# Redesigning a minibinder for a DUF4145 domain protein

The target is a DUF4145 domain-containing protein from *Pseudomonas*, possibly one domain of a longer chain. The binder is a minibinder of 68 residues.

Target sequence: MEMDDLHPAASEFLSKHSSLFDKHFPPDLDDESMVLKAHLLLEAALRDFTSNLVAHPQHLDGARFRFTQVLSLAKALCPHDFGALNDLVWTCAKHLNDLRNTMAHELEPDPSKIAKQQKVIVDVVNARRRANNTAPTDLRGALAYLFGSTHALFETVLSRMEAKPSE

Starting design: MYSPFFYQFPKEKEEMLRWAERVERGEITEEEMIELARRRAEEMPPEERELYEVGFKIFLEEWRKRRR

Co-folded model of the target and the binder:
């Protein structure tokens, strides 16, 4: 019965990344902590996604790919284009990385630069939410929406993989 | 469980929860719930159908774990 069996790779991804999200993205994070945690969670998802899609993932482990390289690899490996879903994931991942770099690499980042970078992410998410007749959200809601979008894309791609018999 | 997947599909999650409650009350079987999900997926455009089917499989896996 196709509707009742999750592909083993998708199930493993679900278990790990739902747990990480629950543990590390509580509702009471300040904005800086929220951005840093979201970036780490997204990076972990990207690395596992790409590892599942390559023949010899052990060679990625030693390569010391940074976020932008892993993001580019994920985009190159992704076998499906769901249109707006893919665009949102790739676009917001890039903007999140830019925002995180500003926060992590500047001792006293310009508050107006931070606000603009946050707004870019929120605006992309709210454009998608508006297209789906959903109320606009704030930064936390936008990052949660990005994770939902990322999981929807990655889980679906992993569910299409040629699988070993279920174990 | 807090799958981030459902931040994309809050109405669908609510519907699946209502179906699961009916199973828990004995009003329908788990097999009937799976059939309801299949019929709902068939109503969707092809590009959304696959996402919905994966979402239901995620829901079912998490719901089965909670019943133990």
């Amino acid at each position: 019965m196709e509707m009742d069996d999750l592909h083993p790779a998708a199930s493993e991804f679900l278990s790990k990344h739902s747990s990480l999200f629950d543990k590390h993205f509580p509702p009471d994070l300040d904005d800086e902590s929220m951005v840093l945690k979201a970036h780490l969670l997204l990076e972990a998802a990207l690395r596992d996604f790409t590892s599942n899609l390559v023949a010899h993932p052990q060679h990625l482990d030693g390569a010391r790919f940074r976020f932008t390289q892993v993001l580019s690899l994920a985009k190159a490996l992704c076998p499906h284009d769901f249109g707006a879903l893919n665009d949102l994931v790739w676009t917001c991942a890039k903007h999140l990385n830019d925002l995180r770099n500003t926060m992590a690499h500047e001792l006293e980042p310009d508050p107006s630069k931070i606000a603009k970078q946050q707004k870019v992410i929120v605006d992309v998410v709210n454009a998608r939410r508006r297209a789906n007749n959903t109320a606009p959200t704030d930064l936390r809601g936008a990052l949660a929406y990005l994770f939902g979008s990322t999981h929807a894309l990655f889980e679906t791609v992993l569910s299409r993989m040629e699988a070993k018999p279920s174990e | 469980m807090y799958s981030p997947f459902f931040y994309q599909f809050p109405k669908e999650k609510e519907e699946m929860l209502r179906w699961a409650e009916r199973v828990e009350r004995g009003e329908i079987t788990e097999e009937e719930m799976i059939e309801l999900a299949r019929r709902r997926a068939e109503e969707m455009p092809p590009e959304e159908r696959e996402l919905y089917e994966v979402g239901f499989k995620i829901f079912l896996e998490e719901w089965r774990k909670r019943r133990r």

Structures and outcomes alike are computed here, not measured, and only experiments could confirm them.

The starting binder was modelled against two parts of the target: its flexible N-terminal stretch (M1 to L6) and a helical surface running from A144 to R160, with help from helix residues such as S11, L14, F21 and L85. Two binder helices did most of the work. In helix 1, P4 and F5 lay against the target's H151, with P4 also reaching F21 and F147. Beside them, Y7 met F21, A144 and G148, while Q8 touched Y145 and hydrogen-bonded to S149.

Helix 4 covered more ground. Its E50 formed a salt bridge with the target's R160, L51 sat against L85, A152 and T156, and V54 met E155 and T156. Further along, I58 filled in against L6 and L14, E61 hydrogen-bonded to S11, and E53, F56 and K57 all touched M3. The side chain of K57 also hydrogen-bonded to the backbone of E2.

Each round below applied one or more changes to the parent, meaning the best design up to that point. The starting design was the first parent.

## 1. F9->Y and E53->R

The first round changed F9 to tyrosine in the loop after helix 1 and E53 to arginine in helix 4. Predicted binding was weaker, so the starting design remained the parent. In that design F9 had no lasting contact with the target, while E53 touched the target's M3. The changed complex could not be modelled with confidence, so its new contacts are unknown and the contacts do not explain the loss.

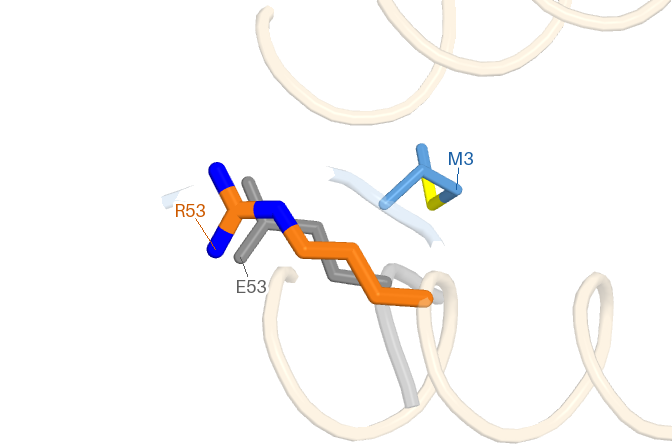
Close-up of E53->R near the target's M3, with the old side chain in gray, the new one in orange and the target in blue. Dashes in these pictures mark polar contacts in a single prediction; some don't hold up in repeat predictions, and the text doesn't count them.

## 2. Q8->I and E50->Q

Here Q8 in helix 1 became isoleucine and E50 in helix 4 became glutamine. Predicted binding was stronger, and this design became the parent. Q8 had touched the target's Y145 and S149, with a hydrogen bond to S149. I8 gave up that bond but reached Y145, G148, S149 and A152. At position 50, the salt bridge to the target's R160 was reduced to a hydrogen bond, and contact with T156 was lost. The greasier side chain at position 8 probably suited its mostly nonpolar surroundings, but this round alone could not separate the two changes.

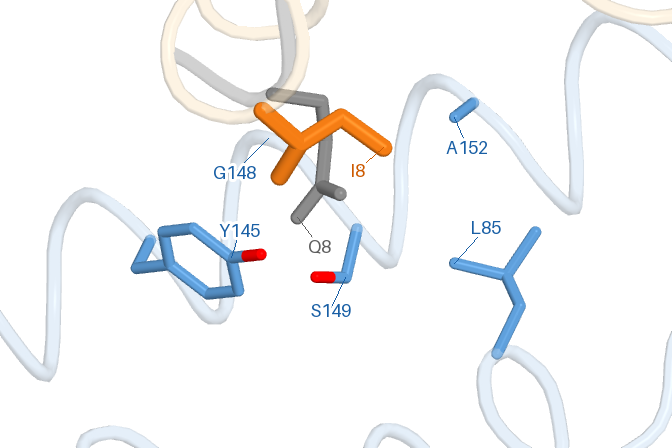
Close-up of Q8->I with the target's L85, Y145, G148, S149 and A152.

## 3. I34->V and V54->A

Two nonpolar residues were trimmed: I34 in helix 3 to valine, and V54 in helix 4 to alanine. Predicted binding was far weaker, and the parent did not change. In the parent, I34 lay against the target's D4, and V54 against E155 and T156. No trustworthy arrangement was found for the variant. Lost bulk may have contributed, but the two changes cannot be told apart.

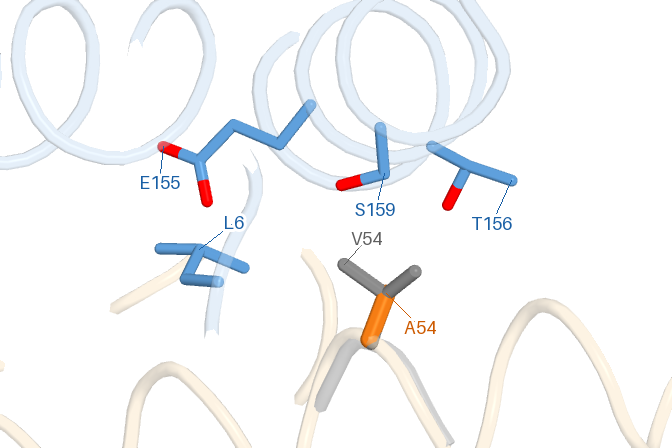
V54->A laid onto the earlier design's pose, with the target's L6, E155, T156 and S159.

## 4. Q50->E

This single change put glutamate back at position 50 in helix 4. Predicted binding was stronger, and the design was carried forward. Q50 had only touched and hydrogen-bonded to the target's R160. E50 restored the salt bridge with R160 and met F82 and T156, while its neighbor L51 gained contact with F82. The likely reason is charge: a negative side chain pairs better with a positive arginine than a neutral one does.

There is a useful piece of bookkeeping here. The new parent differed from the starting design only by Q8->I, so that change now stood alone as a predicted improvement.

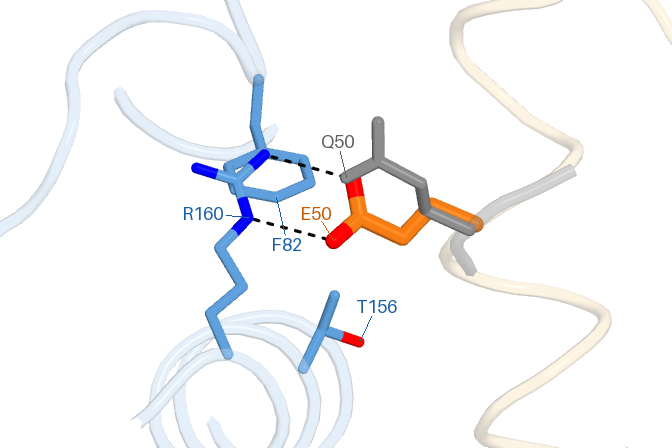
Close-up of Q50->E with the target's F82, T156 and R160.

## 5. Y7->D and L51->V

Next, Y7 in helix 1 became aspartate and L51 in helix 4 became valine. Predicted binding was far weaker, so the parent stayed. Y7 had rested against the target's F21 and A144, whereas D7 made only marginal contact with A144 and Y145. V51 kept F82, L85 and T156 but lost A152. Elsewhere, binder residue E48 gained a salt bridge with the target's R128, which did not rescue the design. Both new side chains are smaller, which may have cost contact, though the share of each is unknown.

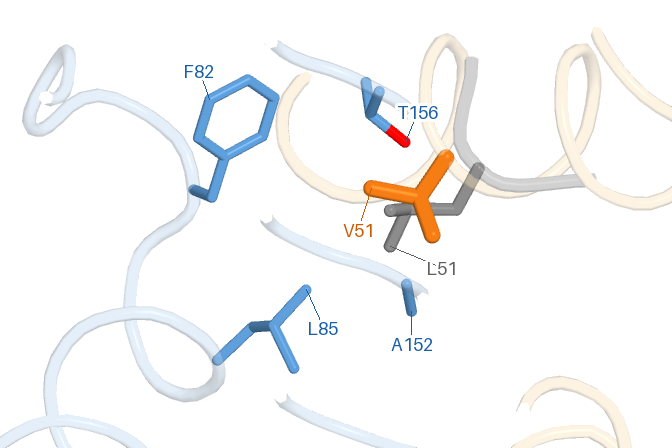
Close-up of L51->V with the target's F82, L85, A152 and T156.

## 6. F5->E

One residue changed: F5 in helix 1 became glutamate. Predicted binding fell by a large margin, and the parent held. F5 had lain against the target's H151 and A152. E5 lost both contacts and sat near the target's E155, which is also negative. Repulsion between like charges is a probable cost. Neighbors shifted too, with Y7 exchanging F21 for Y145 and I8 exchanging G148 for L85.

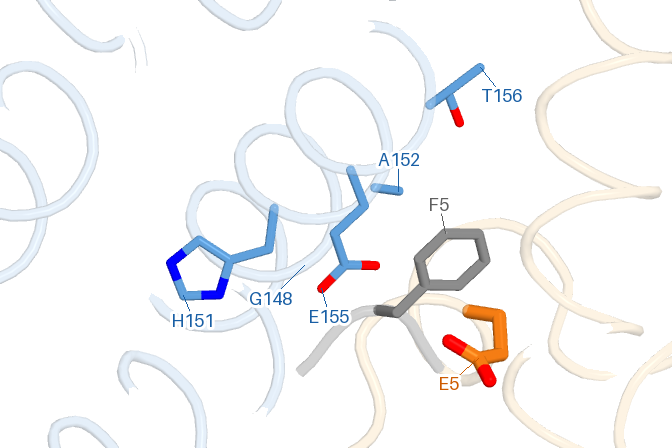
Close-up of F5->E with the target's G148, H151, A152, E155 and T156.

## 7. I34->K and I58->V

This round changed I34 in helix 3 to lysine and I58 in helix 4 to valine. Predicted binding was stronger, and the pair entered the parent. I34 had touched the target's D4, while K34 touched M3 instead. V58 kept I58's contacts with L6 and L14 but dropped E155. Farther along helix 4, E61 gained L14, and R64 exchanged a hydrogen bond to the backbone of D4 for a salt bridge with D5. That new ion pair may have helped, but neither change can be credited on its own.

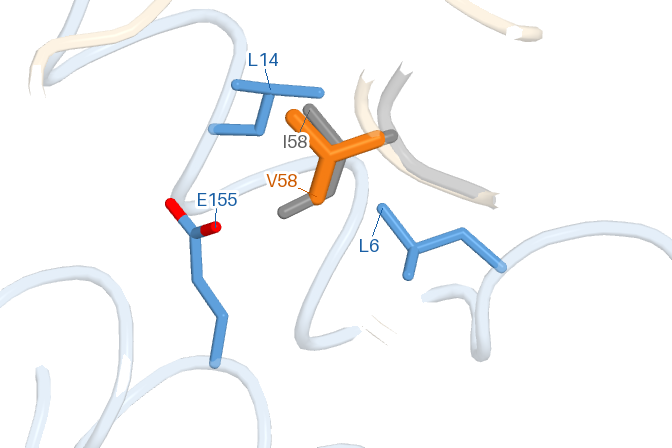
Close-up of I58->V with the target's L6, L14 and E155.

## 8. E48->D

E48, near the start of helix 4, was shortened to aspartate. Predicted binding was about the same, and the parent was kept. E48 had made only slight contact with the target's N132, and D48 made none that lasted. The charge was unchanged and there was little contact to lose, which probably explains the flat result.

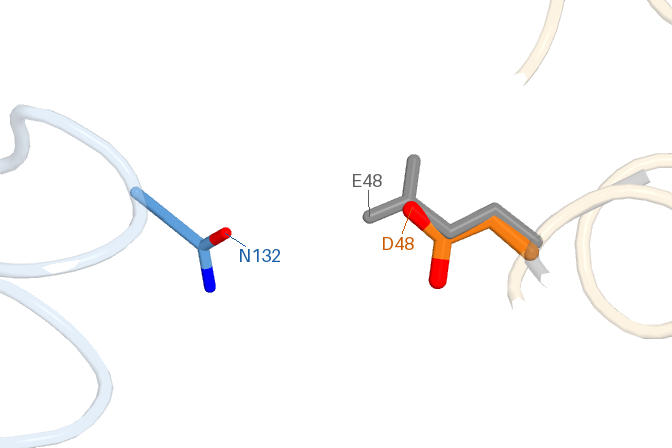
Close-up of E48->D with the target's N132.

## 9. F5->E and E53->A

Glutamate was placed at position 5 again, this time with E53 in helix 4 changed to alanine. Predicted binding was far weaker, leaving the parent in place. E5 kept F5's contacts with the target's H151 and A152 but lay close to the like-charged E155. A53 held on to M3 and added M1. There were losses nearby: I8 and L51 both let go of A152, and E50 let go of F82. Charge repulsion at E155 is again a likely cost, though the round does not separate the two changes.

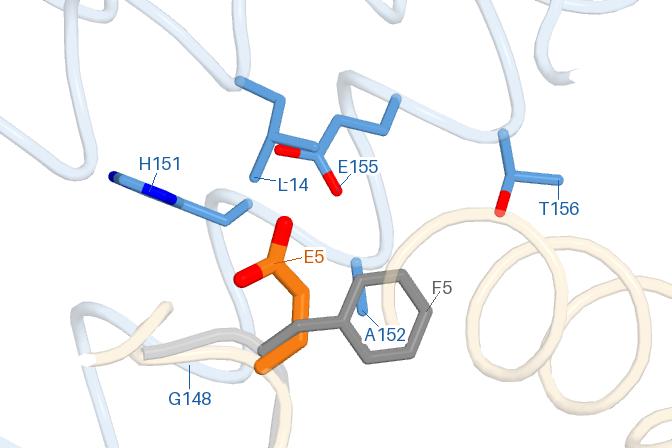
Close-up of F5->E with the target's L14, G148, H151, A152, E155 and T156.

## 10. Y7->P and I8->G

Two neighbors in helix 1 changed, Y7 to proline and I8 to glycine. Predicted binding was far weaker, and the parent was unchanged. P7 moved from Y7's partners, F21 and A144, to Y145 and S149. I8 had touched Y145, G148, S149 and A152, but G8 kept only a hydrogen bond from its own backbone to the target's N132. P4 also lost S18, F21 and F147. Glycine has no side chain to fill the nonpolar patch, a probable part of the loss.

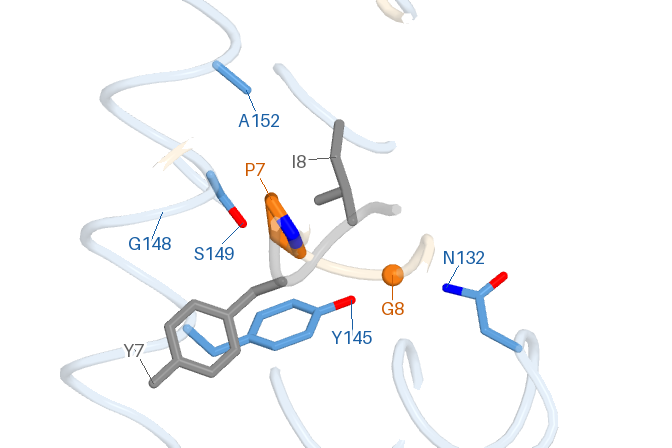
Close-up of Y7->P and I8->G, the old binder laid onto the new pose, with the target's N132, Y145, G148, S149 and A152.

## 11. F5->E, Y7->E, R49->V and E53->A

Four changes came together: F5 and Y7 in helix 1 to glutamate, and R49 and E53 in helix 4 to valine and alanine. Predicted binding was stronger, and all four were carried forward. E5 kept contact with the target's H151, A152 and E155, despite the like charge of E155. E7 exchanged Y7's contact with F21 for one with Y145 and kept A144, while binder residue Y2 picked up F21. A53 touched M1 as well as M3, and V49 made only slight contact with M1.

Round 9 had tested F5->E with E53->A on this same parent and came out far weaker. Adding Y7->E and R49->V therefore reversed the prediction, but the contacts do not show how, or which of the two mattered.

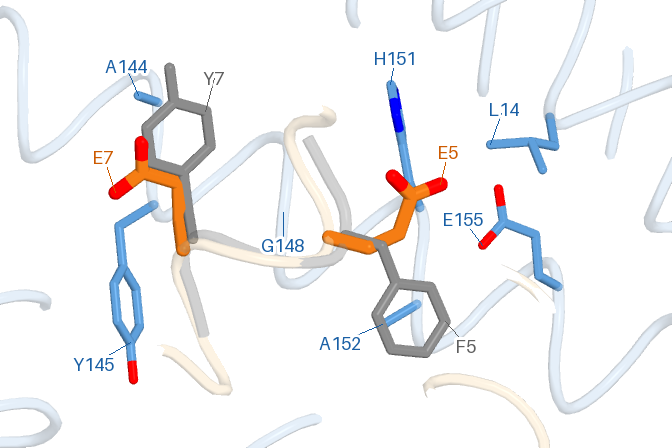
Close-up of F5->E and Y7->E with the target's L14, A144, Y145, G148, H151, A152 and E155.

## 12. E50->G and F56->L

Two helix 4 residues changed, E50 to glycine and F56 to leucine. Predicted binding was far weaker, so the parent stood. E50 had touched the target's F82 and T156 and formed the salt bridge with R160, while F56 had rested against M3. The model of the variant was too uncertain to read contacts from. Glycine cannot supply the charge that R160 had been paired with, a plausible part of the loss.

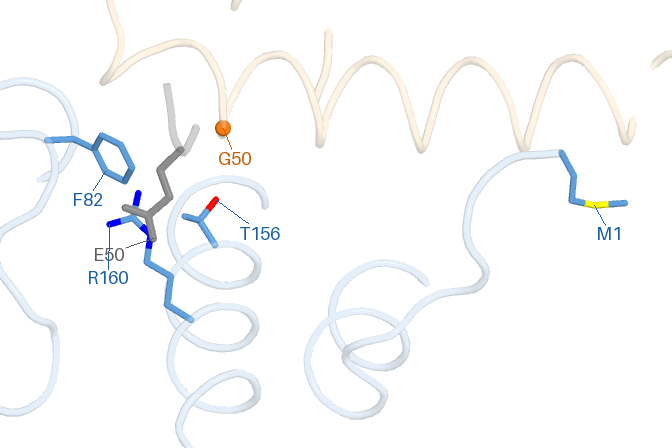
Close-up of E50->G with the target's M1, F82, T156 and R160.

## 13. E7->T, I8->L, P10->A and V54->A

This round changed E7 and I8 in helix 1 to threonine and leucine, and P10 in helix 2 and V54 in helix 4 to alanine. The predicted result was far weaker binding, with no change of parent. E7 had touched the target's A144 and Y145, I8 the patch from Y145 to A152, and V54 the pair E155 and T156. P10 had only grazed T134. The variant's placement was unreliable, so the loss cannot be assigned to any one change.

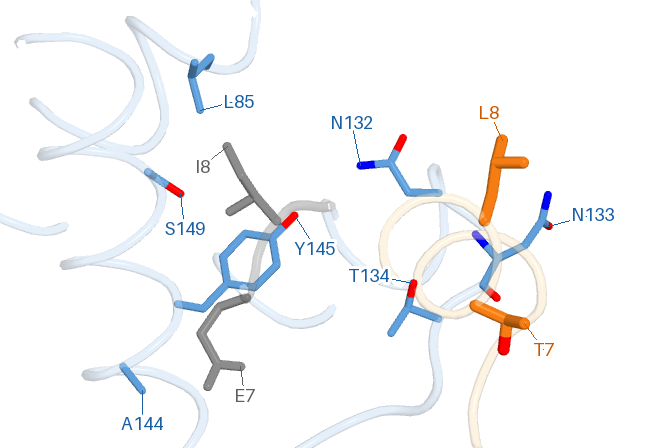
I8->L and E7->T laid onto the earlier design's pose, with the target's L85, N132, N133, T134, A144, Y145 and S149.

## 14. E7->F

E7 alone was changed, to phenylalanine. Predicted binding was far weaker, and the parent remained. F7 lost E7's contacts with the target's A144 and Y145 and formed no lasting ones. Its neighbor F6 now met F21, F147 and G148, while P4 lost F21 and F147 and E5 lost H151. Swapping a charged side chain for a bulky aromatic one probably unsettled this end of the binder.

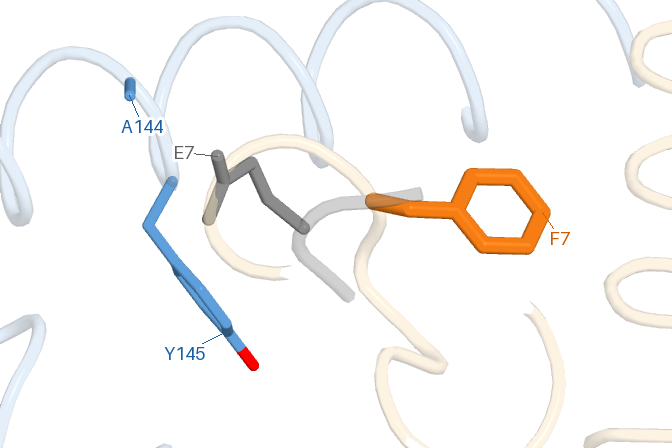
Close-up of E7->F with the target's A144 and Y145.

## 15. A53->V and E62->N

In helix 4, A53 became valine and E62 became asparagine. Predicted binding was far weaker, and the parent was retained. V53 touched the target's M1 and M3 just as A53 had, and residue 62 made only slight contact before and after. Other contacts moved both ways: K34 gained a salt bridge with D4, while E61 lost L14 and P4 lost F21. These shifts do not clearly explain so large a drop.

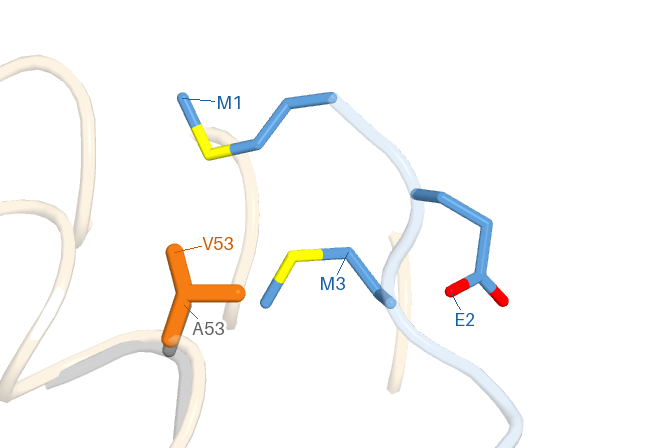
Close-up of A53->V with the target's M1, E2 and M3.

## 16. F56->I

F56 in helix 4 became isoleucine. Predicted binding was far weaker, and the parent did not move. Both side chains touched the target's M3, so the direct contact looks preserved on paper. Isoleucine is smaller and lacks an aromatic ring, which may matter beside a methionine. Around it, P4 lost F147 and I8 lost A152, while K34 gained a salt bridge with D4.

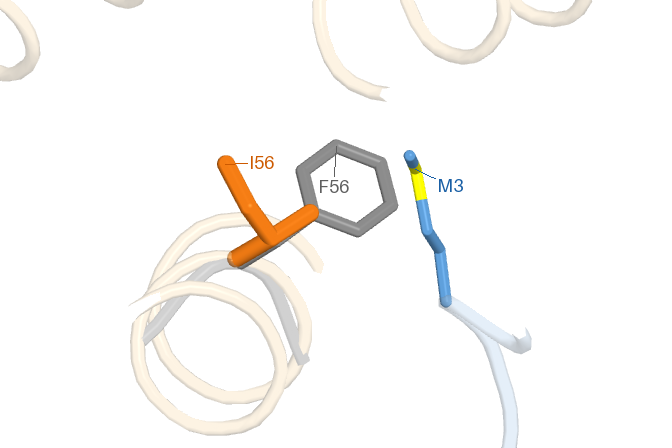
Close-up of F56->I with the target's M3.

## The best design

The best design overall was the one from round 11, with predicted binding far stronger than that of the starting design. It carries F5->E, Y7->E, Q8->I, I34->K, R49->V, E53->A and I58->V.

Final design: MYSPEFEIFPKEKEEMLRWAERVERGEITEEEMKELARRRAEEMPPEEVELYAVGFKVFLEEWRKRRR

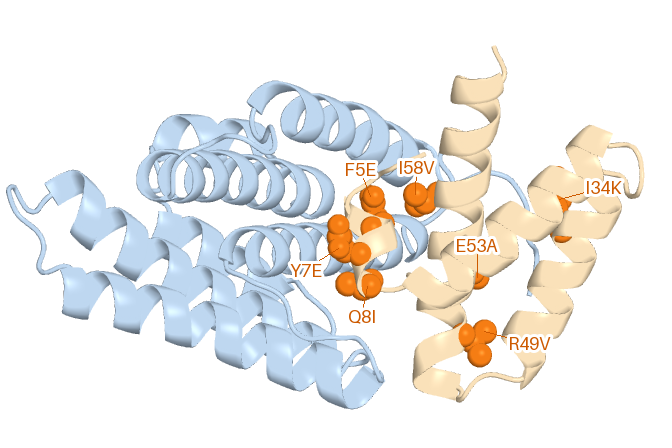
The whole final complex, with the target in pale blue, the binder in pale orange and the side chains that differ from the start as orange spheres.

## What this target wants from a binder

The predictions favor a nonpolar, branched side chain at position 8, where isoleucine covers the target's Y145, G148, S149 and A152. This is one of the clearest lessons, because Q8->I was effectively isolated. Glycine and leucine there appeared only in far weaker combinations.

Position 50 calls for a negative charge to pair with the target's R160. Glutamate beat glutamine in a direct comparison, and glycine appeared only in a losing pair. Position 56 favors phenylalanine against M3: isoleucine alone was far weaker, and leucine fared as badly alongside another change.

Other positions carry more doubt. L51 and V54 supply nonpolar contact around L85, E155 and T156, and trimming either one came with large predicted losses, though always in company. Lysine at 34 and valine at 58 arrived together, so they are best kept together. Position 53 appears to favor a small alanine beside M1 and M3, but its changes were never tested alone.

Positions 5 and 7 depend on context. Glutamate at 5 sits near the target's negative E155 and was far weaker alone or with only E53->A, so it is best avoided outside the full round 11 set. Within that set, glutamate at 7 should not be replaced by phenylalanine. Position 48 seems free to vary, at least between glutamate and aspartate.

Overall, the predictions favor a nonpolar helix face against the target's A144 to T156 surface, a negative charge for R160, and an aromatic residue at M3. K57 and R64, never changed here, add positive side chains that hold the target's N-terminal stretch at E2 and D5. The main things to avoid are lost bulk in the nonpolar patch and unpaired negative charge near E155.